Side-chain replacements in a minibinder against MazF

The target was the bacterial transcriptional modulator of MazE/toxin, MazF.

Target sequence: MTTYSFGDIVLIGFPHTSQSEMAKRPALVIYDSADNDLLLARITSQRYTSQSDYRIIDWQDAGLILESYIRLGKLATIEKKYVLRLLGRLQKQEQDKVLSILKDIVCGGH

Starting binder, 71 residues: SDDDDDGFFFDAKSPSSFKKFLKLFKRLFGKSPEEAVKIFEALLNKNKGDEKSAEFFKVAILLLKFVLKNS

Folding the sequences together gives this model.
Amino acid sequence: MTTYSFGDIVLIGFPHTSQSEMAKRPALVIYDSADNDLLLARITSQRYTSQSDYRIIDWQDAGLILESYIRLGKLATIEKKYVLRLLGRLQKQEQDKVLSILKDIVCGGH
Amino acid sequence: SDDDDDGFFFDAKSPSSFKKFLKLFKRLFGKSPEEAVKIFEALLNKNKGDEKSAEFFKVAILLLKFVLKNS
């Protein structure tokens, strides 16, 4: 069984309303529970500027083909079988920034 | 126009909405974050037939575990 780490960028595939094609989306791995489920955040090439959105600086090194944003307010769990492949990994400095935002979502505003 | 919300990702629209949920939870239960995870796991089991509720509890459980591990 493949394990993933915080900061991994994966391609997810799942059925779409189009019967002839699987929907494919990049996503950030937040947490691997060490069983069958992953916690993911949505990645998109659409610009978003909210407090919960993070613009990826080194998107090419992370395995993305366009400048992309992590929407940390858009979360999902999936079974690992829906991971099509590993695209890459965020640089450590960007992982630290994303972690800070996630902590603010859970705990922030003391 | 690219709100590609196909319903796959849970919408935690703002940090304040999730913070309000956790604040209310802390107030109502007075329990540690570790105990909160156990309560959410029990709620998930009770609500397996409601996919929206189950997905919310799954997301909350995993996000809390991640933040606790990285505290």

All structures and binding changes were predicted by computation, not measured.

Trial 1 made the binder replacements S14→P and V59→S. Relative to the template (the best design so far, here the starting binder), they were predicted to disfavor complex formation. Helical V59 had packed against target L39, L75 and A76, whereas serine hydrogen-bonded to target T77 in a shifted pose. Loop P14 only grazed the target. The polar bond may have been poor compensation for lost nonpolar packing.

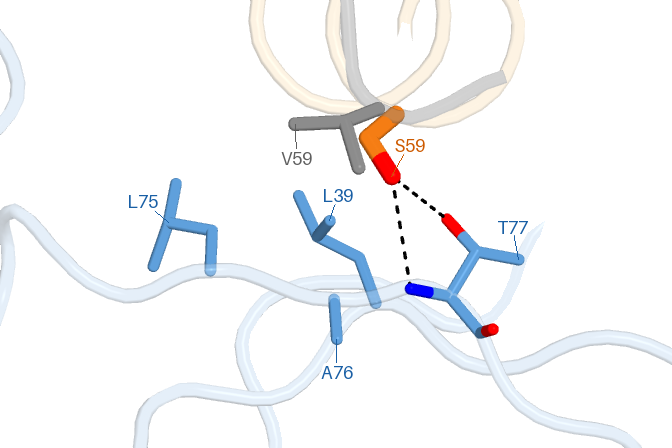
V59→S with target L39, L75, A76 and T77, showing the old side chain in gray, the new in orange and target residues in blue. In every panel, a dashed line is a polar contact in that particular model; the text goes by what most predictions agree on, which may be fewer bonds.

For the binder carrying P15→A and F18→L in trial 2, predicted association was on par with the template. P15 had rested on target I105, and F18 had brushed target I105 and V106. Neither new residue kept a steady contact, suggesting that these loop interactions contributed little.

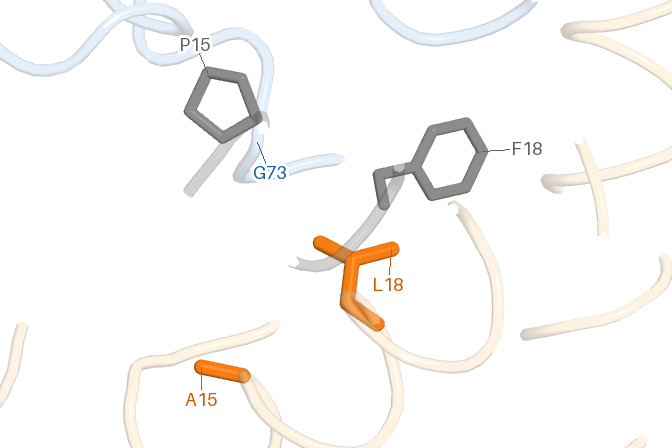
P15→A and F18→L near target G73, with the old binder laid onto the new pose.

With K13→V, F25→I and N70→H in place in trial 3, predicted binding was stronger, and this variant became the template. Unlike the lysine, V13 packed against target G73. Binder position 25 still had no steady contact, while H70 retained the asparagine's packing on target L99 and backbone hydrogen bond to target K103. The valine's new contact was a plausible cause, but was not tested alone.

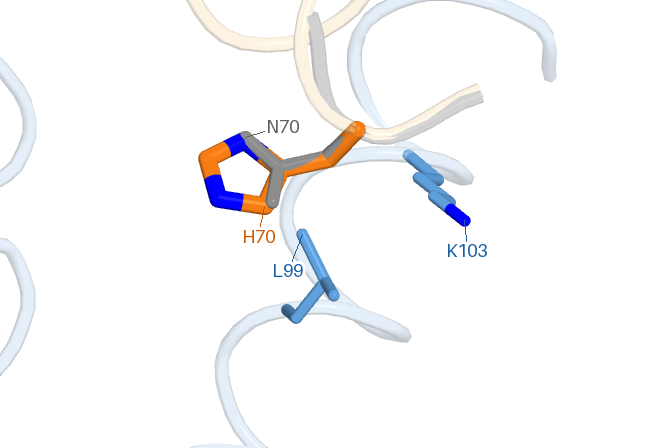
N70→H with target L99 and K103.

In trial 4, F10→W, L62→K and V67→E were predicted to disfavor complex formation greatly, and no reliable pose emerged. In the template, F10 had formed a backbone hydrogen bond with target L75, L62 had packed on target Y31, S33 and L39, and V67 on target V106. Placing charges against these largely nonpolar surfaces was probably costly, although the bulkier tryptophan may have contributed.

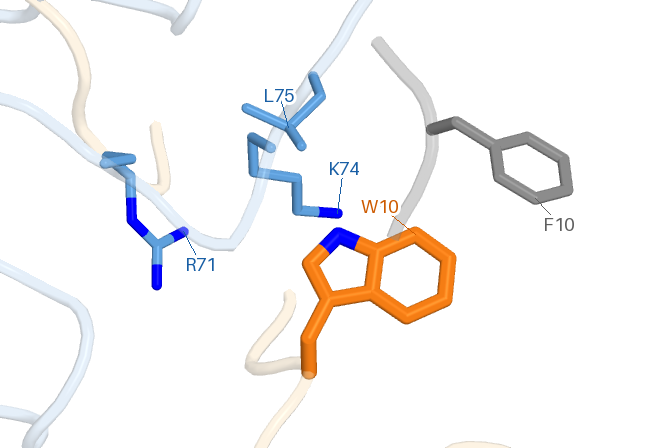
F10→W near target R71, K74 and L75, with the variant laid onto the earlier pose.

For the binder carrying K26→I and F66→Y in trial 5, predicted association was heavily disfavored, with no dependable pose. K26 had only skimmed target V106, but F66 had nestled among target F6, I30, Y31, L99 and L102. Such a hydrophobic pocket might not accommodate a hydroxyl group, though the two replacements were not separated.

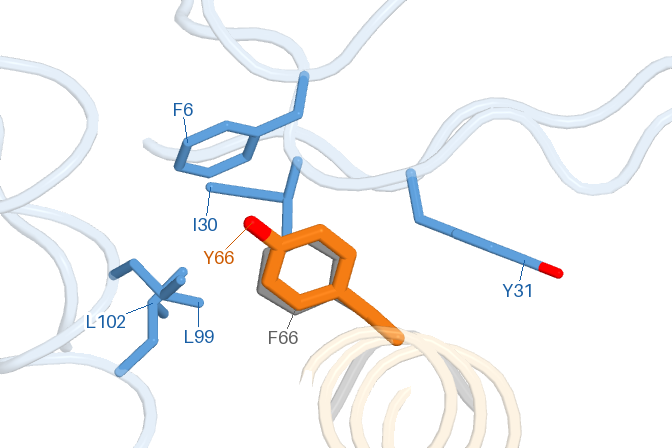
F66→Y with target F6, I30, Y31, L99 and L102.

With F29→Y and L62→Y in place in trial 6, modelled binding was stronger, and both were carried forward. Y29 reached target V106 and C107, where phenylalanine had made no steady contact. Y62 kept the leucine's contacts, extended to target D37 and T77, and hydrogen-bonded to that aspartate. Tyrosine seemed suited to this nonpolar patch with a polar edge, offering a ring for one and a hydroxyl for the other.

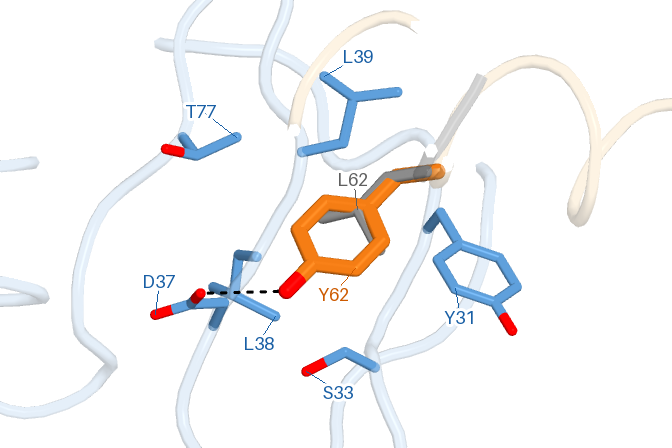
L62→Y with target Y31, S33, D37, L39 and T77.

In trial 7, F9→W and Y62→W were predicted to disfavor complex formation. W9 met the same target residues as F9: I12, L40, A41, R42, K74, L75 and A76. W62 likewise preserved the tyrosine's packing, but lost the hydrogen bond to target D37. Binder L22 and L63 also lost contacts, so the larger rings may have disturbed the fit.

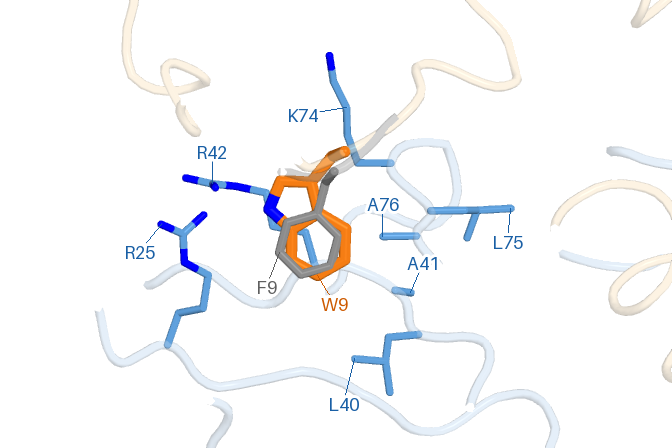
F9→W with target L40, A41, R42, K74, L75 and A76.

For the binder carrying D3→E and F8→P in trial 8, computed association matched the template. Binder position 3 exchanged contacts with target T44 and Q46 for a backbone hydrogen bond to target R42. P8 kept the phenylalanine's packing on target F14 and I78, but not on I12 and A76. Binder D6 moved its salt bridge from target R25 to R42 and K74, and these gains and losses apparently balanced.

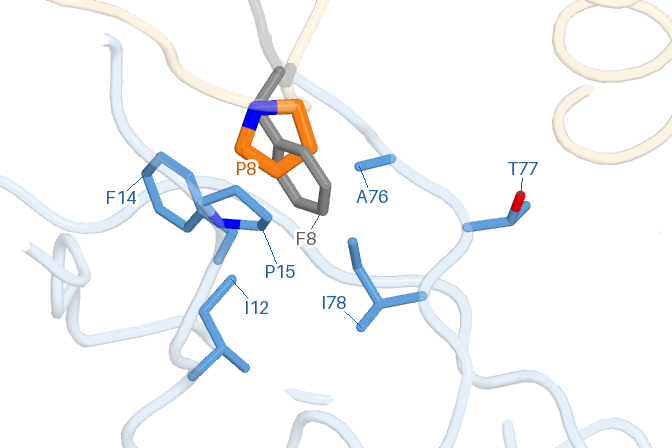
F8→P with target I12, F14, A76 and I78.

With F9→S and K26→Y in place in trial 9, predicted binding was about the same as for the template. Serine gave up the extensive packing of F9 and only grazed target F14, while binder position 26 moved from target V106 and G108 to H110. The pose shifted, and new contacts, including binder F8 against target R42, may have compensated.

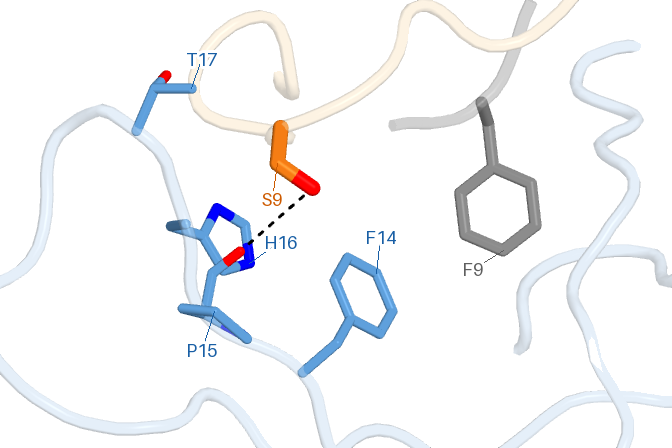
F9→S near target F14, P15, H16 and T17, with the old binder laid onto the new pose.

In trial 10, F10→E and H70→N left predicted complex formation essentially unaffected. E10 lost the backbone hydrogen bond to target L75, while N70 reproduced the histidine's contacts with target L99 and K103. Neither that lost bond nor the histidine appeared essential.

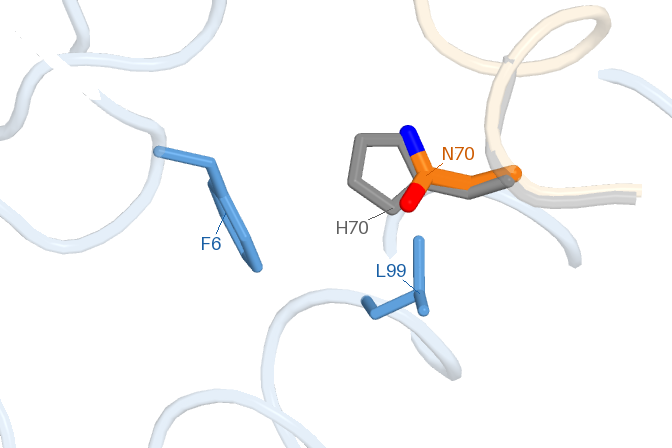
H70→N with target F6 and L99.

For the binder carrying F9→Y and L63→E in trial 11, predicted association was severely disfavored, and the pose could not be established. L63 had lain against target L39 and V106, hydrophobic partners that offer a carboxylate no compensation for shedding water. This was a likely penalty, though a hydroxyl in the pocket around binder F9 could also have interfered.

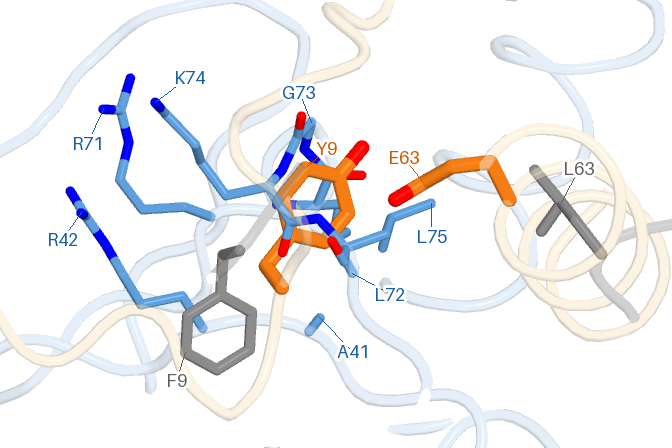
F9→Y and L63→E near target A41, R42, K74 and L75, with the variant laid onto the earlier pose.

With F8→P and P15→A in place in trial 12, predicted binding was stronger, and this variant became the template. As in trial 8, P8 packed on target F14 and I78, and binder D6 switched to target R42 and K74. Binder F10 gained packing on target L75, while position 15 had no steady contact before or after. Each replacement had already appeared in a neutral pair, so the benefit may have depended on their combined effect on the loop.

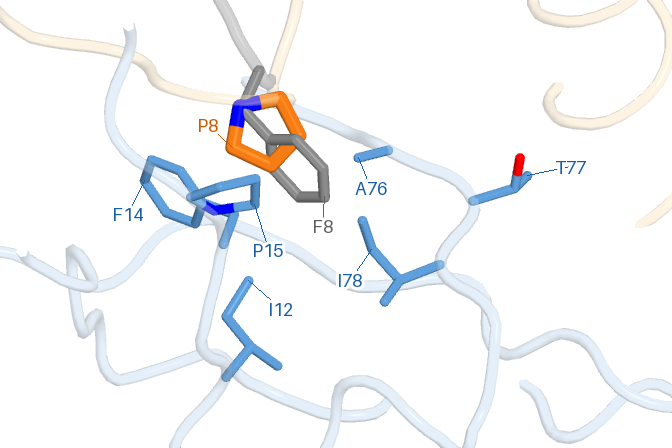
F8→P with target I12, F14, A76 and I78.

In trial 13, D3→E, P33→Y and Y62→L were predicted to disfavor complex formation. E3 lost the backbone hydrogen bond that D3 now made to target R42, and L62 no longer reached target D37 or T77. Binder Y33 gained packing on target V106 and C107, but the pose shifted and binder P8 lost its contacts. The losses presumably outweighed the added ring.

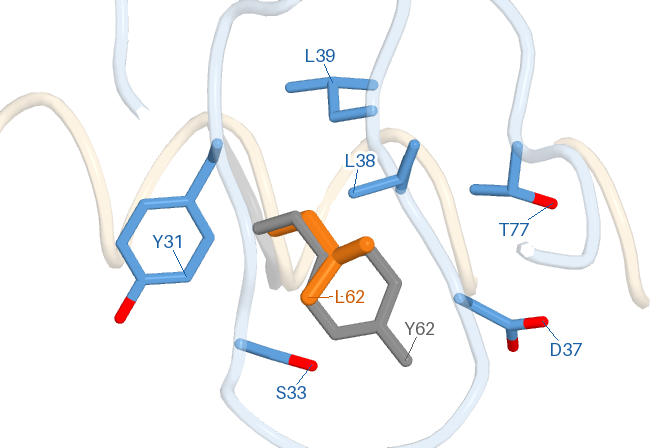
Y62→L with target Y31, S33, D37, L39 and T77.

For the binder carrying E55→Q and V59→S in trial 14, modelled association was disfavored. E55 had hydrogen-bonded to the backbone and side chain of target T77, which Q55 scarcely reached. S59 bonded to that threonine instead, but surrendered the valine's packing on target L39 and L75. As in trial 1, polar bonds seemed an inadequate substitute.

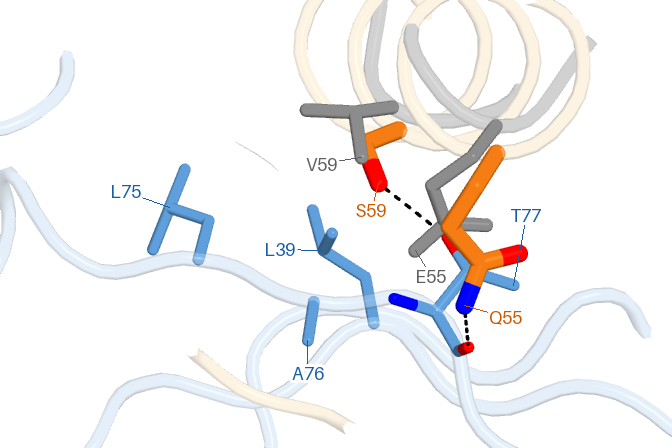
V59→S and E55→Q with target L39, L75, A76 and T77.

With F9→V and K58→S in place in trial 15, predicted binding was weaker. In a shifted pose, V9 left the phenylalanine's pocket and packed on target F14. S58 lost the lysine's salt bridge to target D37 and most of its contact with target T77. Since serine at binder position 9 had been tolerated in trial 9, the smaller side chain there was not necessarily the cause.

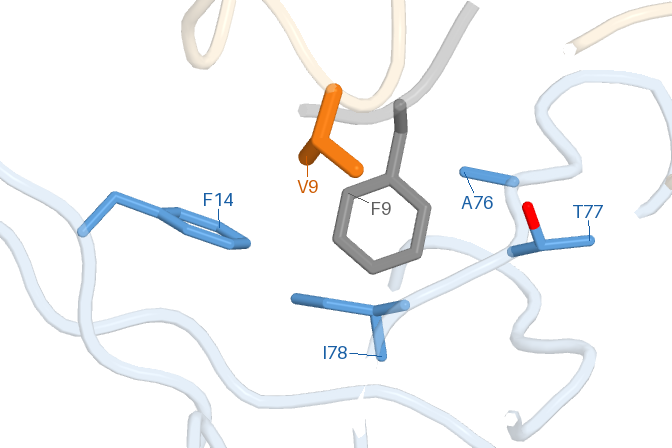
F9→V near target F14, A76, T77 and I78, with the old binder laid onto the new pose.

In trial 16, E55→Q, V59→S and Y62→L were predicted to disfavor complex formation greatly. Q55 and S59 both hydrogen-bonded to target T77, but the valine's packing and the tyrosine's bond to target D37 were gone, and the pose shifted. This variant differed from that of trial 14 only by Y62→L, so its larger loss supported a role for the tyrosine.

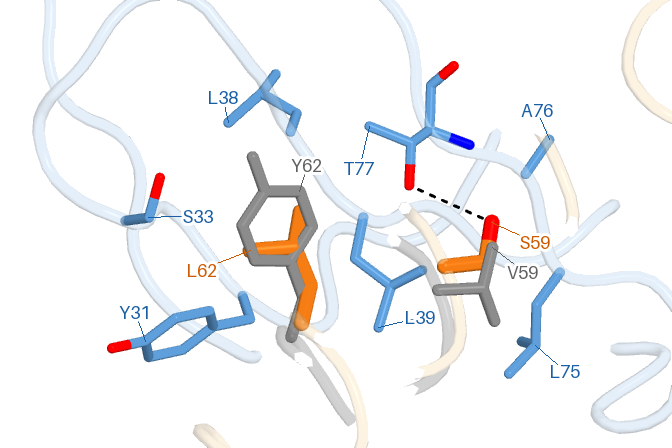
Y62→L and V59→S with target Y31, S33, L39, L75 and T77.

For the binder carrying V59→S and Y62→L in trial 17, predicted association was strongly disfavored. S59 again traded nonpolar packing for bonds to target T77, and L62 retained only target Y31 and L39. Keeping binder E55 did not rescue the design, suggesting that these two neighbors on the helix together formed an important anchor.

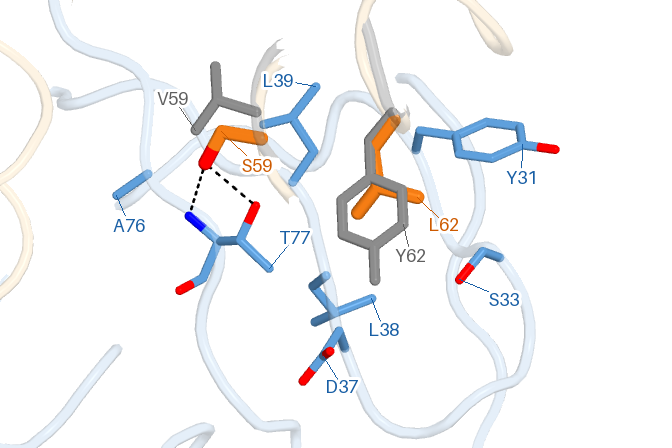
Y62→L and V59→S with target Y31, D37, L39, A76 and T77.

With D11→F and K65→L in place in trial 18, computed binding was weaker. L65 packed on target Y31 as the lysine had. F11 exchanged the aspartate's contact with target K74 for a backbone hydrogen bond to target L75, while binder F9 lost target L40, A41 and R42. The loop may have slipped into a less favorable alignment.

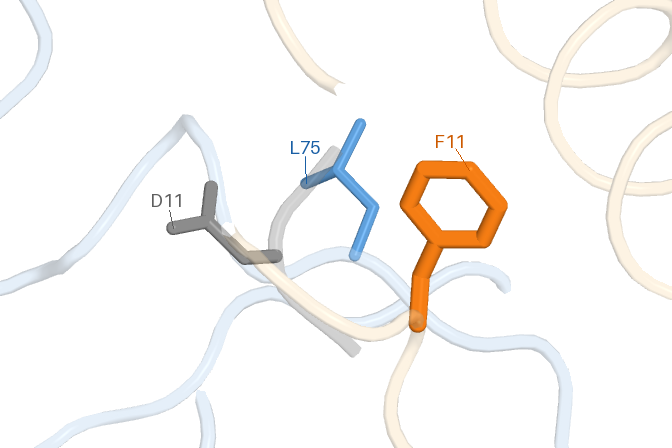
D11→F near target L75, with the old binder laid onto the new pose.

In trial 19, P8→K and E55→V were predicted to disfavor complex formation. Neither new residue made a steady contact, removing the proline's packing on target F14 and I78 and the glutamate's bonds to target T77. Lysine was probably ill suited to that nonpolar patch, and a valine side chain cannot form hydrogen bonds. Binder F9 also lost part of its pocket.

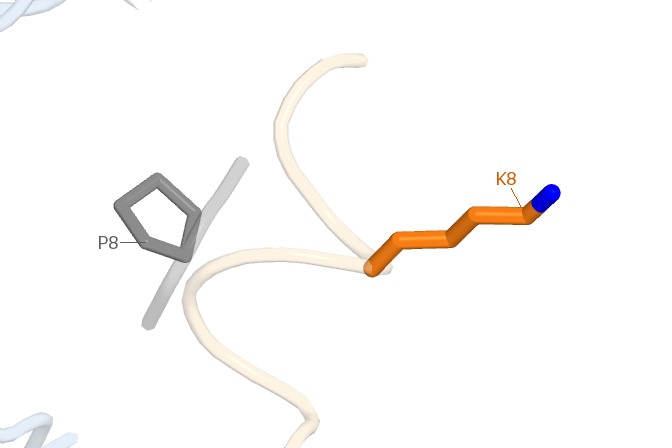
P8→K, with the old binder laid onto the new pose and no target residue close enough to be drawn.

The best design was that of trial 12, carrying F8→P, K13→V, P15→A, F25→I, F29→Y, L62→Y and N70→H. It had a confidently modelled interface and was predicted to bind far better than the starting binder.

Final binder: SDDDDDGPFFDAVSASSFKKFLKLIKRLYGKSPEEAVKIFEALLNKNKGDEKSAEFFKVAIYLLKFVLKHS

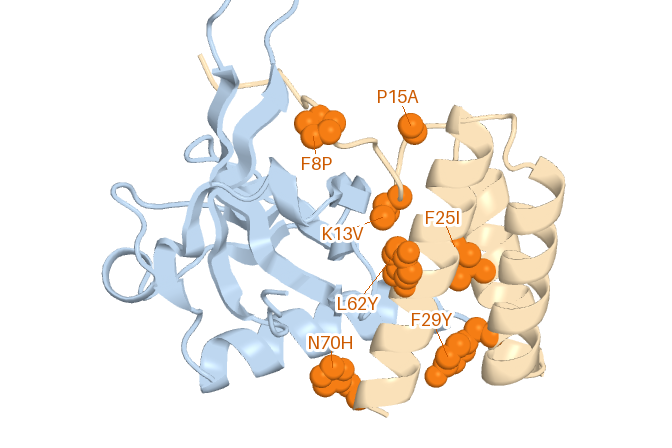
The final complex, with the target in pale blue, the binder in pale orange and the side chains that differ from the start as orange spheres.

The predictions favored a binder whose third helix presented nonpolar side chains: V59 and L63 against target L39, L75 and V106, V67 against target V106, and F66 in the pocket lined by target F6, I30, Y31, L99 and L102. At the polar edge they favored binder Y62 and K58 facing target D37, and binder E55 bonding to target T77. Binder Y29 added packing on target V106 and C107.

In the binder's N-terminal loop, the preferred arrangement placed acidic D5 and D6 beside target R25, R42 and K74, P8 on target F14 and I78, and V13 on target G73 and I105. Binder F9 filled the pocket around target L40, A41 and L75, although one rearranged variant did as well without it.

Although replacements were always tested in combination, the predictions argued against charges at binder positions 62, 63 and 67, a hydroxyl on the ring at 66, and serine at 59, especially when Y62 was also removed.